# Shaping a nanobody against a Francisellaceae DUF4280 protein

The target was a DUF4280 domain-containing protein from Francisellaceae, and the sequence used may represent just one domain of it. The binder was a nanobody (VHH) of 119 residues.

Target sequence: MSNFVVNNALLKCSFGTTPTPLTILPKGSLVKGQSQLAATINDHIPMVNIKPFGMCNSPSNPAGMGKPIVPTPCPCVPIIPSPWTPPATKTKVNGQPALLKNAICMCVWGGQISINTPGQMIITAK

Starting nanobody: QVQLVESGGGLVQAGGSLRLSCGASGTTESIEIMGWYRQASGKQRELVASIYKVGYPIYADSVKGRFTISRDNAKNTVYLQMNSLKPEDTAVYYCKAILVRGGRPSHYWGQGTQVTVSS

Predicted structure:
Amino acid sequence: MSNFVVNNALLKCSFGTTPTPLTILPKGSLVKGQSQLAATINDHIPMVNIKPFGMCNSPSNPAGMGKPIVPTPCPCVPIIPSPWTPPATKTKVNGQPALLKNAICMCVWGGQISINTPGQMIITAK
Amino acid sequence: QVQLVESGGGLVQAGGSLRLSCGASGTTESIEIMGWYRQASGKQRELVASIYKVGYPIYADSVKGRFTISRDNAKNTVYLQMNSLKPEDTAVYYCKAILVRGGRPSHYWGQGTQVTVSS
């Protein structure tokens, strides 16, 4: 059992300097938890669902090209090719596995993206 | 093979403007990020600006408010409008594209166009 994730959930990245809110766009039937749109594992699209985490400390991020070897943050430029994992096993939103608080996704620059607050604290699922 | 061709570089006086263009060819796949990097003599190549397919721009702090990046997805072309140019903007400007294939980024570079800002 884990908390159901909704719009405005607060995300963090292991290389990011600042948390950022999850944005869920309306799709098909409007499925909500506590008056916010419900998230699925497919809500991982850069600059649509997941916006920059402030600056980035990843040495693999090409936006840091030319910066000193001692870490100097560079612009966060997320690329997140795969859905959130693990998926909910019992709960779907518009035919897609629901996003639960325990899920992560990966930025190609090595950052692990996790859910700090799920946007609601009442509804749990699996 | 993806090819990037820059144009619009040249010599300009400080305070002037230039518009760079870069067209991508050799792919039918969408390009996730297009952008501009620059390399001044004796320095490493650095980010100037990037723009996602969805239109979200990212700027280096040194150019915010002076440079504007835009893209035309139908033409696979990225533009950099450079205003209020300073001598420290003098560099070779390289177009960059990033495509995602099989979950991995593929990086492509143009050959560069010289921008020279005289005082």

The site was largely nonpolar and made mostly of loops. It included the target's M47, P75, V77, I79, V108 and W109, along with P62 and A63 in a helix and the nearby M65. The starting nanobody met it with all three CDR loops and several framework residues. Numbering runs sequentially along each chain rather than following an antibody scheme, and both chains have a W109.

All structures and effects described here came from computation, not from experiment. Each round made several changes to the best design so far, called the parent. Changes always refer to binder residues.

## Round 1

Between the Y56->E + P57->I + P105->N variant and its parent, the starting design, the better predicted binder was the variant. In CDR2, Y56 had rested against the target's M47 and P52, whereas E56 lay against V77, presumably through the nonpolar stem of its side chain. Position 57 made no lasting contact either way. In CDR3, P105 had leaned on the target's V108 and W109. N105 instead hydrogen-bonded to the backbone of V108, using a donor group that proline lacks.

Elsewhere, the binder's E32 and Y52 gained the target's I79, and I33 gained the target's W109. The binder's Q44 lost the target's G66, while Y52 lost M47 and its hydrogen bond to the V77 backbone. The new polar anchor may have helped, but no change was tested alone. All three were carried forward.

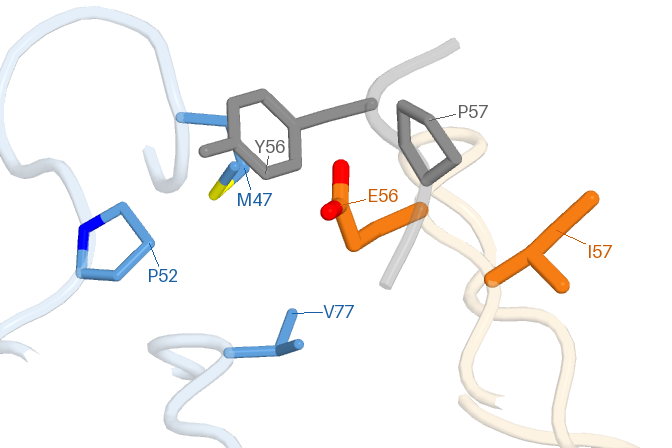
Y56->E and P57->I near the target's M47, P52 and V77, with old side chains in gray, new ones in orange and target residues in blue. Only one of the repeated predictions is pictured each time, with dashes for its possible hydrogen bonds; the text counts only contacts that most of the models share.

## Round 2

Introducing E32->T + I33->V + I58->Q was predicted to weaken binding greatly. In the parent, E32 and I33 of CDR1 both touched the target's I79, I33 also reached the target's W109, and I58 of CDR2 covered P75 and V77. The variant could not be placed reliably, so its contacts were unknown. A polar glutamine may have suited the greasy proline and valine surface poorly. The parent stayed.

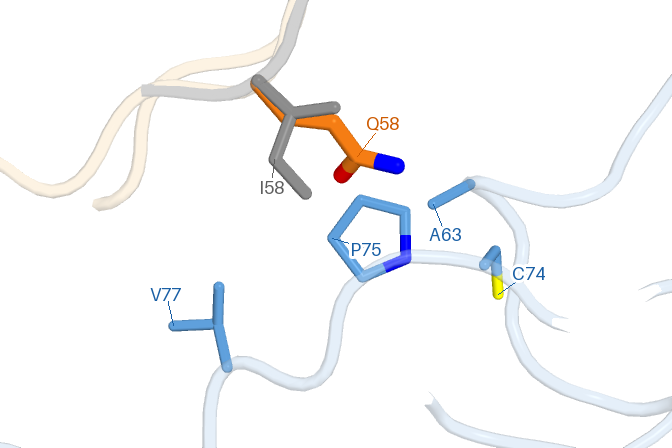
I58->Q, laid onto the parent's pose, with the target's A63, C74, P75 and V77.

## Round 3

In the V54->I + I58->L + H107->L variant, predicted recognition of the target was far poorer than in the parent, which was kept. V54 of CDR2 had touched the target's M47, I58 had covered P75 and V77, and H107 of CDR3 had only grazed the target's W109. No dependable complex emerged. All three replacements were hydrophobic, which suggested that shape mattered as well as greasiness: leucine, for instance, branches farther from the backbone than isoleucine.

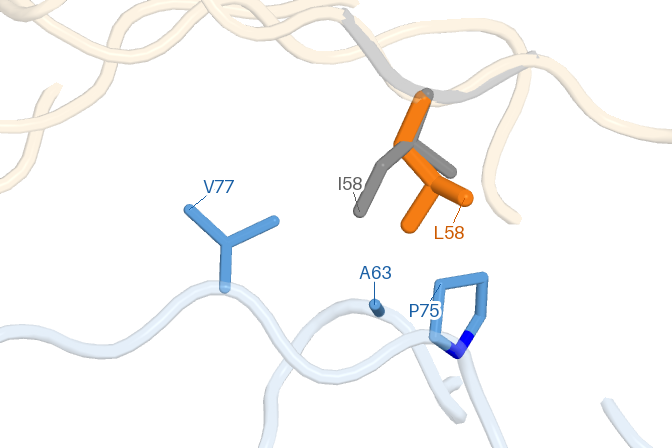
I58->L, laid onto the parent's pose, with the target's A63, P75 and V77.

## Round 4

In the modelled complex, the E32->S + Y52->F + H107->Y variant bound far less favorably than the parent and had no well-defined position. Serine shortened a side chain that had reached the target's I79, and tyrosine enlarged one at the edge of the target's W109. Phenylalanine kept the CDR2 ring that had lain on V77 and I79 but removed its hydroxyl. That hydroxyl had no evident partner in the parent, so the contacts did not readily explain a loss this large. The changes were dropped.

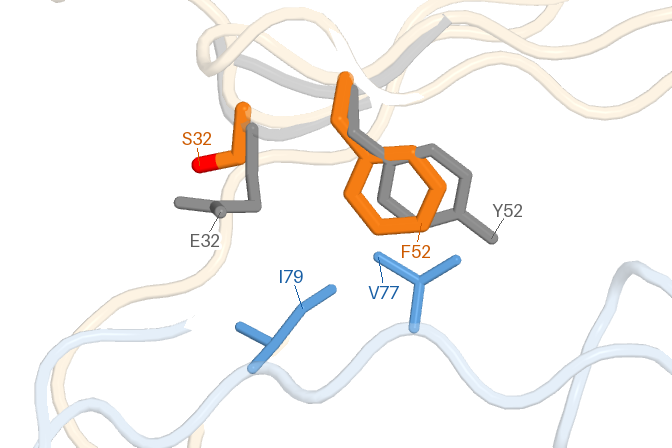
Y52->F and E32->S, laid onto the parent's pose, with the target's V77 and I79.

## Round 5

Variant I33->S + V54->P + I98->V was predicted to be strongly affinity-lowering, and its placement was uncertain. I33 had bridged the target's I79 and W109, while I98 of CDR3 had bridged P62 and the same tryptophan. Shrinking both may have left that large ring poorly covered. Proline could also have distorted CDR2 where V54 met the target's M47. The parent was retained.

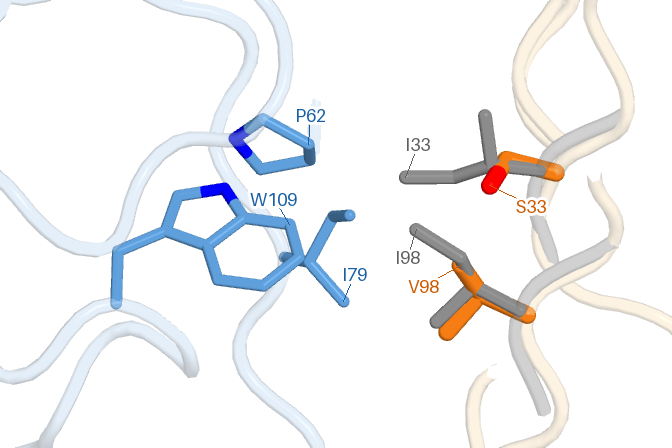
I98->V and I33->S, laid onto the parent's pose, with the target's P62, I79 and W109.

## Round 6

Of the E29->D + E56->Y + I98->V variant and the parent, the parent remained the better predicted binder by far. E29 in CDR1 had no stable contact, and E56 had touched the target's V77. No trustworthy arrangement was found for the variant. Because tyrosine at 56 had been compatible with the starting complex, some suspicion fell on the repeated shortening of I98 beside the target's P62 and W109, although it was not isolated.

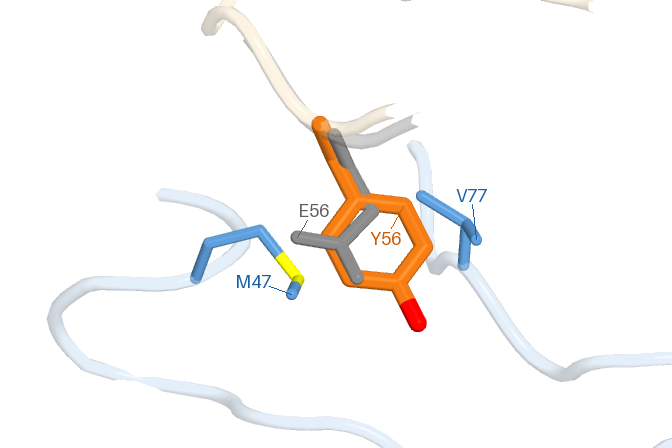
E56->Y with the target's M47 and V77.

## Round 7

With I58->L + G102->D + N105->H, binding was expected to weaken sharply, and no clear binding mode remained. Leucine again reshaped the side chain over the target's P75 and V77. In CDR3, aspartate added charge where a flexible glycine had brushed the target's P81, and histidine replaced the asparagine bonded to the V108 backbone. A ring may not have offered that hydrogen bond at the same angle. None of the changes was kept.

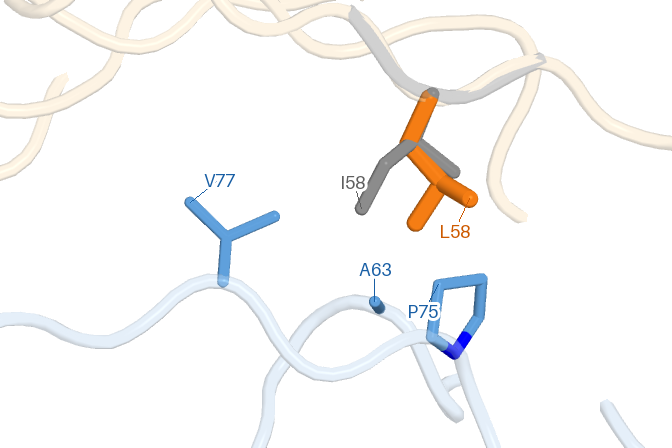
I58->L, laid onto the parent's pose, with the target's A63, P75 and V77.

## Round 8

The I33->S + Y52->S + V54->P variant was predicted to recognize the target much less well than the parent, and it could not be positioned with confidence. The original residues had together covered the target's M47, V77, I79 and W109. Two small polar serines probably removed much of that nonpolar cover, while proline constrained the CDR2 backbone. The parent stood.

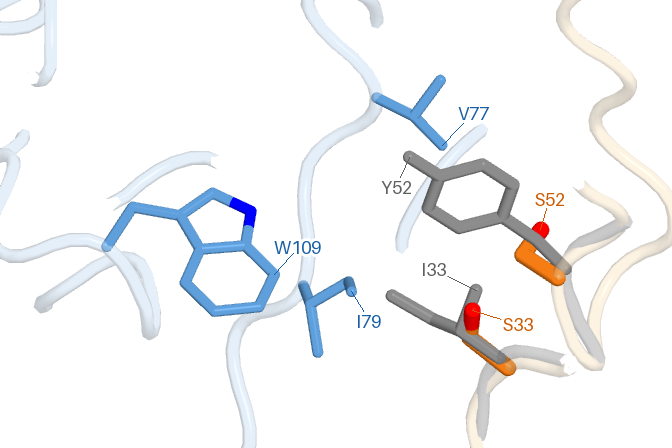
Y52->S and I33->S, laid onto the parent's pose, with the target's V77, I79 and W109.

## Round 9

Modelled with the target, the Y52->F + V54->M + V100->N variant bound much less favorably than the parent, with no settled orientation. The ring on the target's V77 and I79 again lost its hydroxyl, and a long, flexible methionine replaced the compact valine against M47. V100 of CDR3 had touched the target's P81 and V108, whose side chains offer an amide no hydrogen-bond partner. That mismatch may have contributed. The variant was discarded.

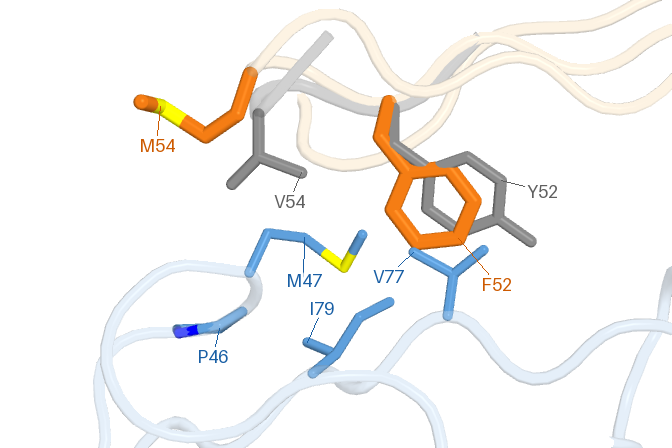
Y52->F and V54->M, laid onto the parent's pose, with the target's P46, M47, V77 and I79.

## Round 10

For E56->S + I58->Y + G102->L, the prediction was a large drop in affinity, without a reliable complex. E56 and I58 had shared the target's V77, with I58 also on P75. Serine may have been too short and tyrosine too bulky to preserve that fit, while leucine added bulk where G102 had skimmed the target's P81. The parent was unchanged.

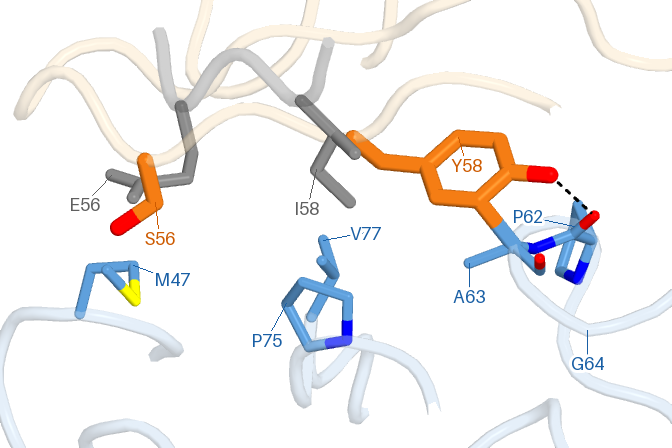
I58->Y and E56->S with the target's M47, P62, A63, P75 and V77.

## Round 11

Comparing the E32->V + I33->V + L99->S variant with the parent, the better predicted binder was the variant. E32 had touched only the target's I79, whereas V32 met both I79 and the target's W109. I33 had contacted both, but V33 merely grazed the tryptophan. Position 99 in CDR3 had no lasting contact before or after. The binder's V54 gained the target's P46 and I79, while Y52 lost I79 and V100 lost P81.

The job of bridging I79 and W109 thus passed from position 33 to 32. Replacing a charge with a compact hydrocarbon plausibly suited this patch, though the credit belonged to the set. I33->V had also been in the much weaker round 2 variant, a reminder that a change cannot be judged from its company alone. This variant became the parent.

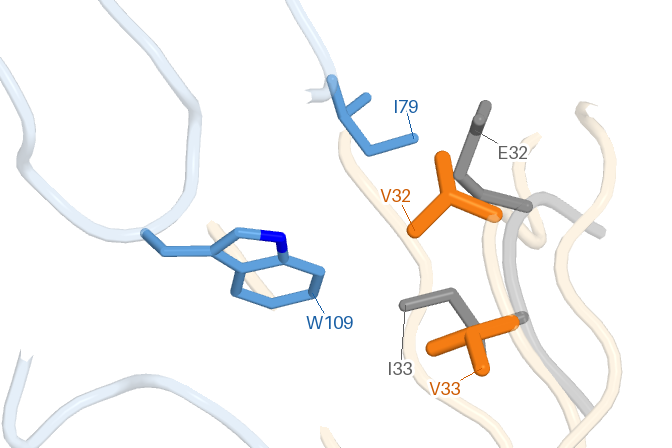
E32->V and I33->V with the target's I79 and W109.

## Round 12

Adding V54->F + E56->W + N105->R was predicted to weaken binding severely, although the complex was still defined. V54 had nestled among the target's P46, M47 and I79, but F54 touched only P46. W56 kept the V77 contact and added M47, and the binder's Y52 regained I79. R105 preserved the hydrogen bond to the target's V108 backbone, added one to S60 and lay against the target's W109.

These gains did not explain the outcome. Perhaps phenylalanine was too large for the niche valine had filled, or the bulky residues strained the loops. The parent was kept.

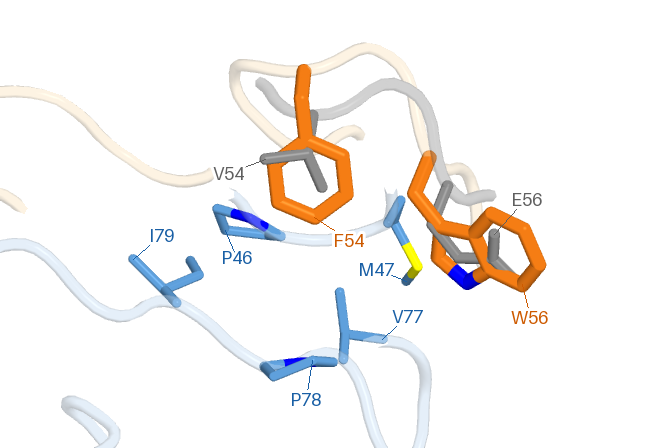
V54->F and E56->W with the target's P46, M47, V77, P78 and I79.

## Round 13

In the V33->I + I58->R + I98->Q variant, computed recognition fell far below the parent's, and the binder's position was unresolved. Isoleucine at 33, near the target's W109, had been tolerated earlier, so the other changes were likelier causes. Arginine put a charge where I58 had covered the target's P75 and V77, and glutamine put an amide where I98 had joined P62 and W109. Nothing was carried forward.

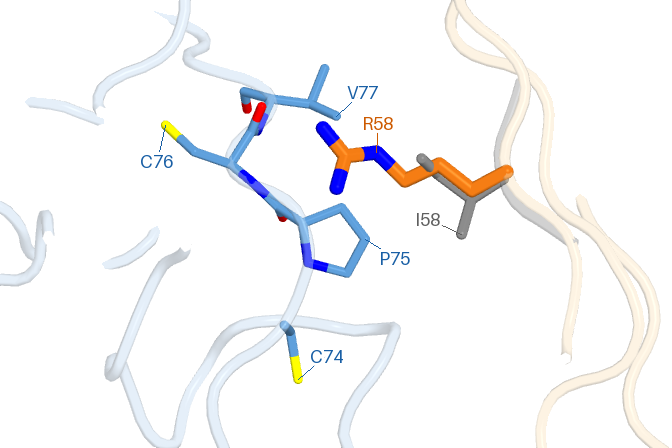
I58->R, laid onto the parent's pose, with the target's C74, P75, C76 and V77.

## Round 14

In the models, the V33->S + I98->L + N105->S variant bound far less favorably than the parent and found no convincing placement. Serine removed a light nonpolar touch on the target's W109, and leucine altered the branching against that ring and P62. The serine at 105 may have been too short to reach the target's V108 backbone. The parent remained.

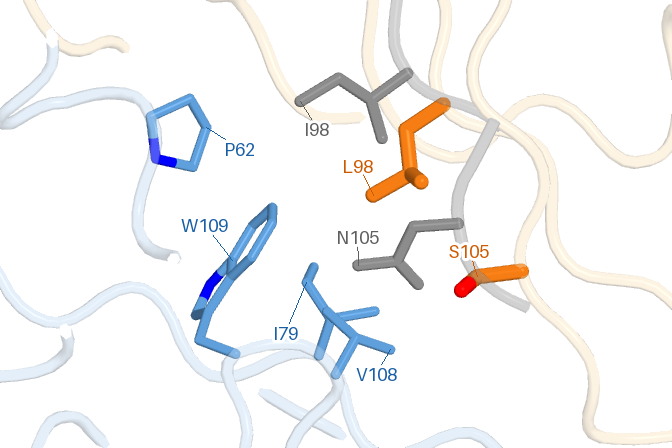
I98->L and N105->S with the target's P62, I79, V108 and W109.

## Round 15

Variant E56->W + V100->I + N105->V was predicted to lower affinity greatly and gave no dependable complex. Tryptophan added bulk beside the target's V77, and isoleucine enlarged the residue against V108. Valine at 105 had no side-chain donor for the V108 backbone. Losing that bond may have mattered, though round 12 showed that keeping it was not sufficient. The changes were set aside.

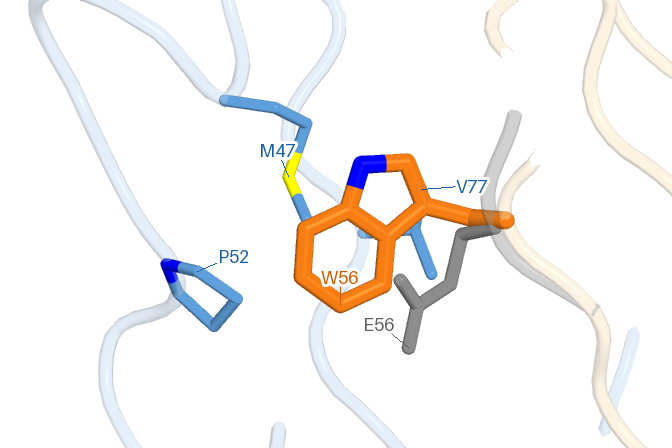
E56->W, laid onto the parent's pose, with the target's M47, P52 and V77.

## Round 16

Between the I58->S + I98->Y + V100->L variant and the parent, the parent was predicted to bind far better and was retained. The variant's placement was uncertain. Serine probably left the target's P75 and V77 uncovered, while tyrosine and leucine may have crowded P62, W109 and V108, where I98 and V100 had fitted.

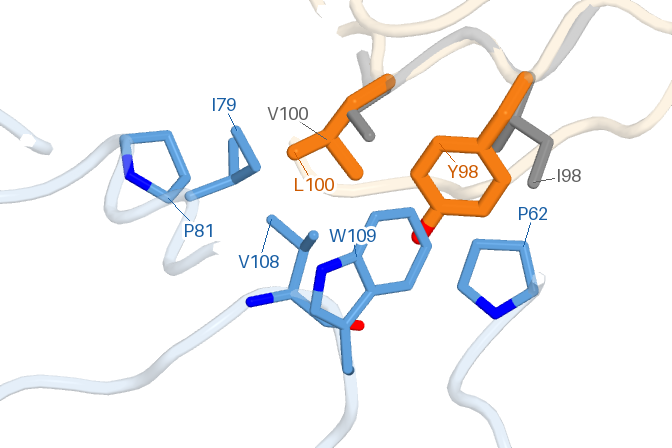
I98->Y and V100->L, laid onto the parent's pose, with the target's P62, I79, P81, V108 and W109.

## Round 17

With V32->S + Y52->R + N105->G, binding was expected to become much weaker, and no credible arrangement emerged. Serine shrank the bridge between the target's I79 and W109, arginine replaced the ring on V77 with a charged chain, and glycine removed the side chain that had bonded to the V108 backbone. Any of these could have contributed. The parent stayed.

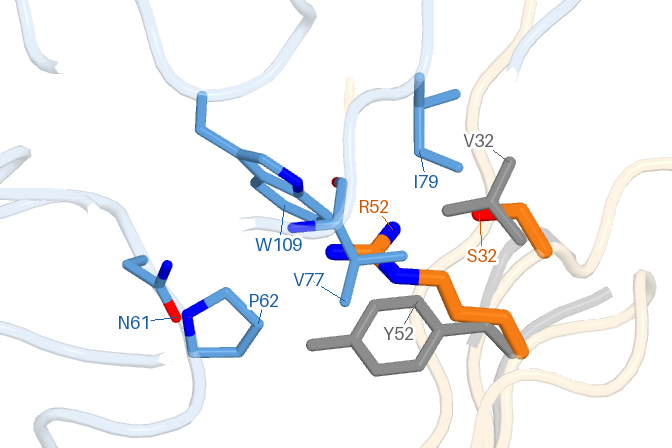
Y52->R and V32->S, laid onto the parent's pose, with the target's N61, P62, V77, I79 and W109.

## What this target wants from a binder

The best design was the round 11 variant, carrying E32->V + I33->V + Y56->E + P57->I + L99->S + P105->N. It was predicted to bind far better than the start, with a confidently modelled interface.

Final nanobody: QVQLVESGGGLVQAGGSLRLSCGASGTTESIVVMGWYRQASGKQRELVASIYKVGEIIYADSVKGRFTISRDNAKNTVYLQMNSLKPEDTAVYYCKAISVRGGRNSHYWGQGTQVTVSS

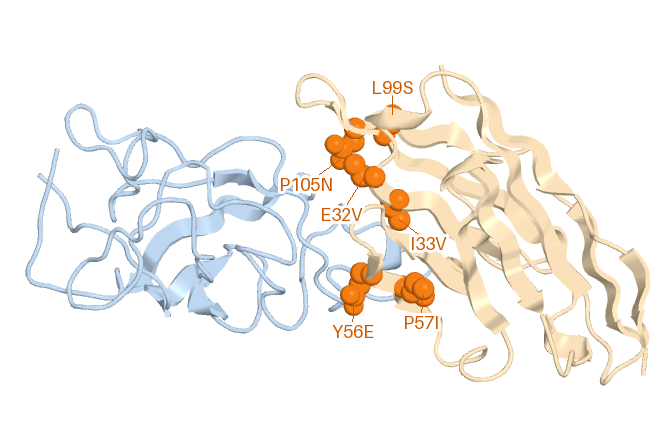
The whole final complex, with the target in pale blue, the binder in pale orange and side chains that differ from the start as orange spheres.

The predictions favored compact, branched hydrophobic side chains fitted to a nonpolar surface. The binder's V32 bridged the target's I79 and W109, V54 sat among P46, M47 and I79, I58 covered P75 and V77, I98 joined P62 and W109, and V100 met V108. Around the target's V77, the preferred design also had a tyrosine at 52 and a glutamate at 56.

Polar anchoring was to the target's backbone, from the binder's N105 to V108 and from framework Y37 to P62. The binder's Y37, R45 and W109 also lay against the target's M65, and L47 against A63, but these framework positions were never varied.

The predictions disfavored sets of changes that put polar or charged residues at binder positions 58, 98 or 100, serine at 32, 33 or 52, or proline or larger side chains at 54. Even conservative swaps at 52, 58 and 98 appeared only in much weaker variants. Since changes always came in groups, these are tendencies rather than single-residue rules, but they favor preserving a close nonpolar fit over adding bulk for extra contacts.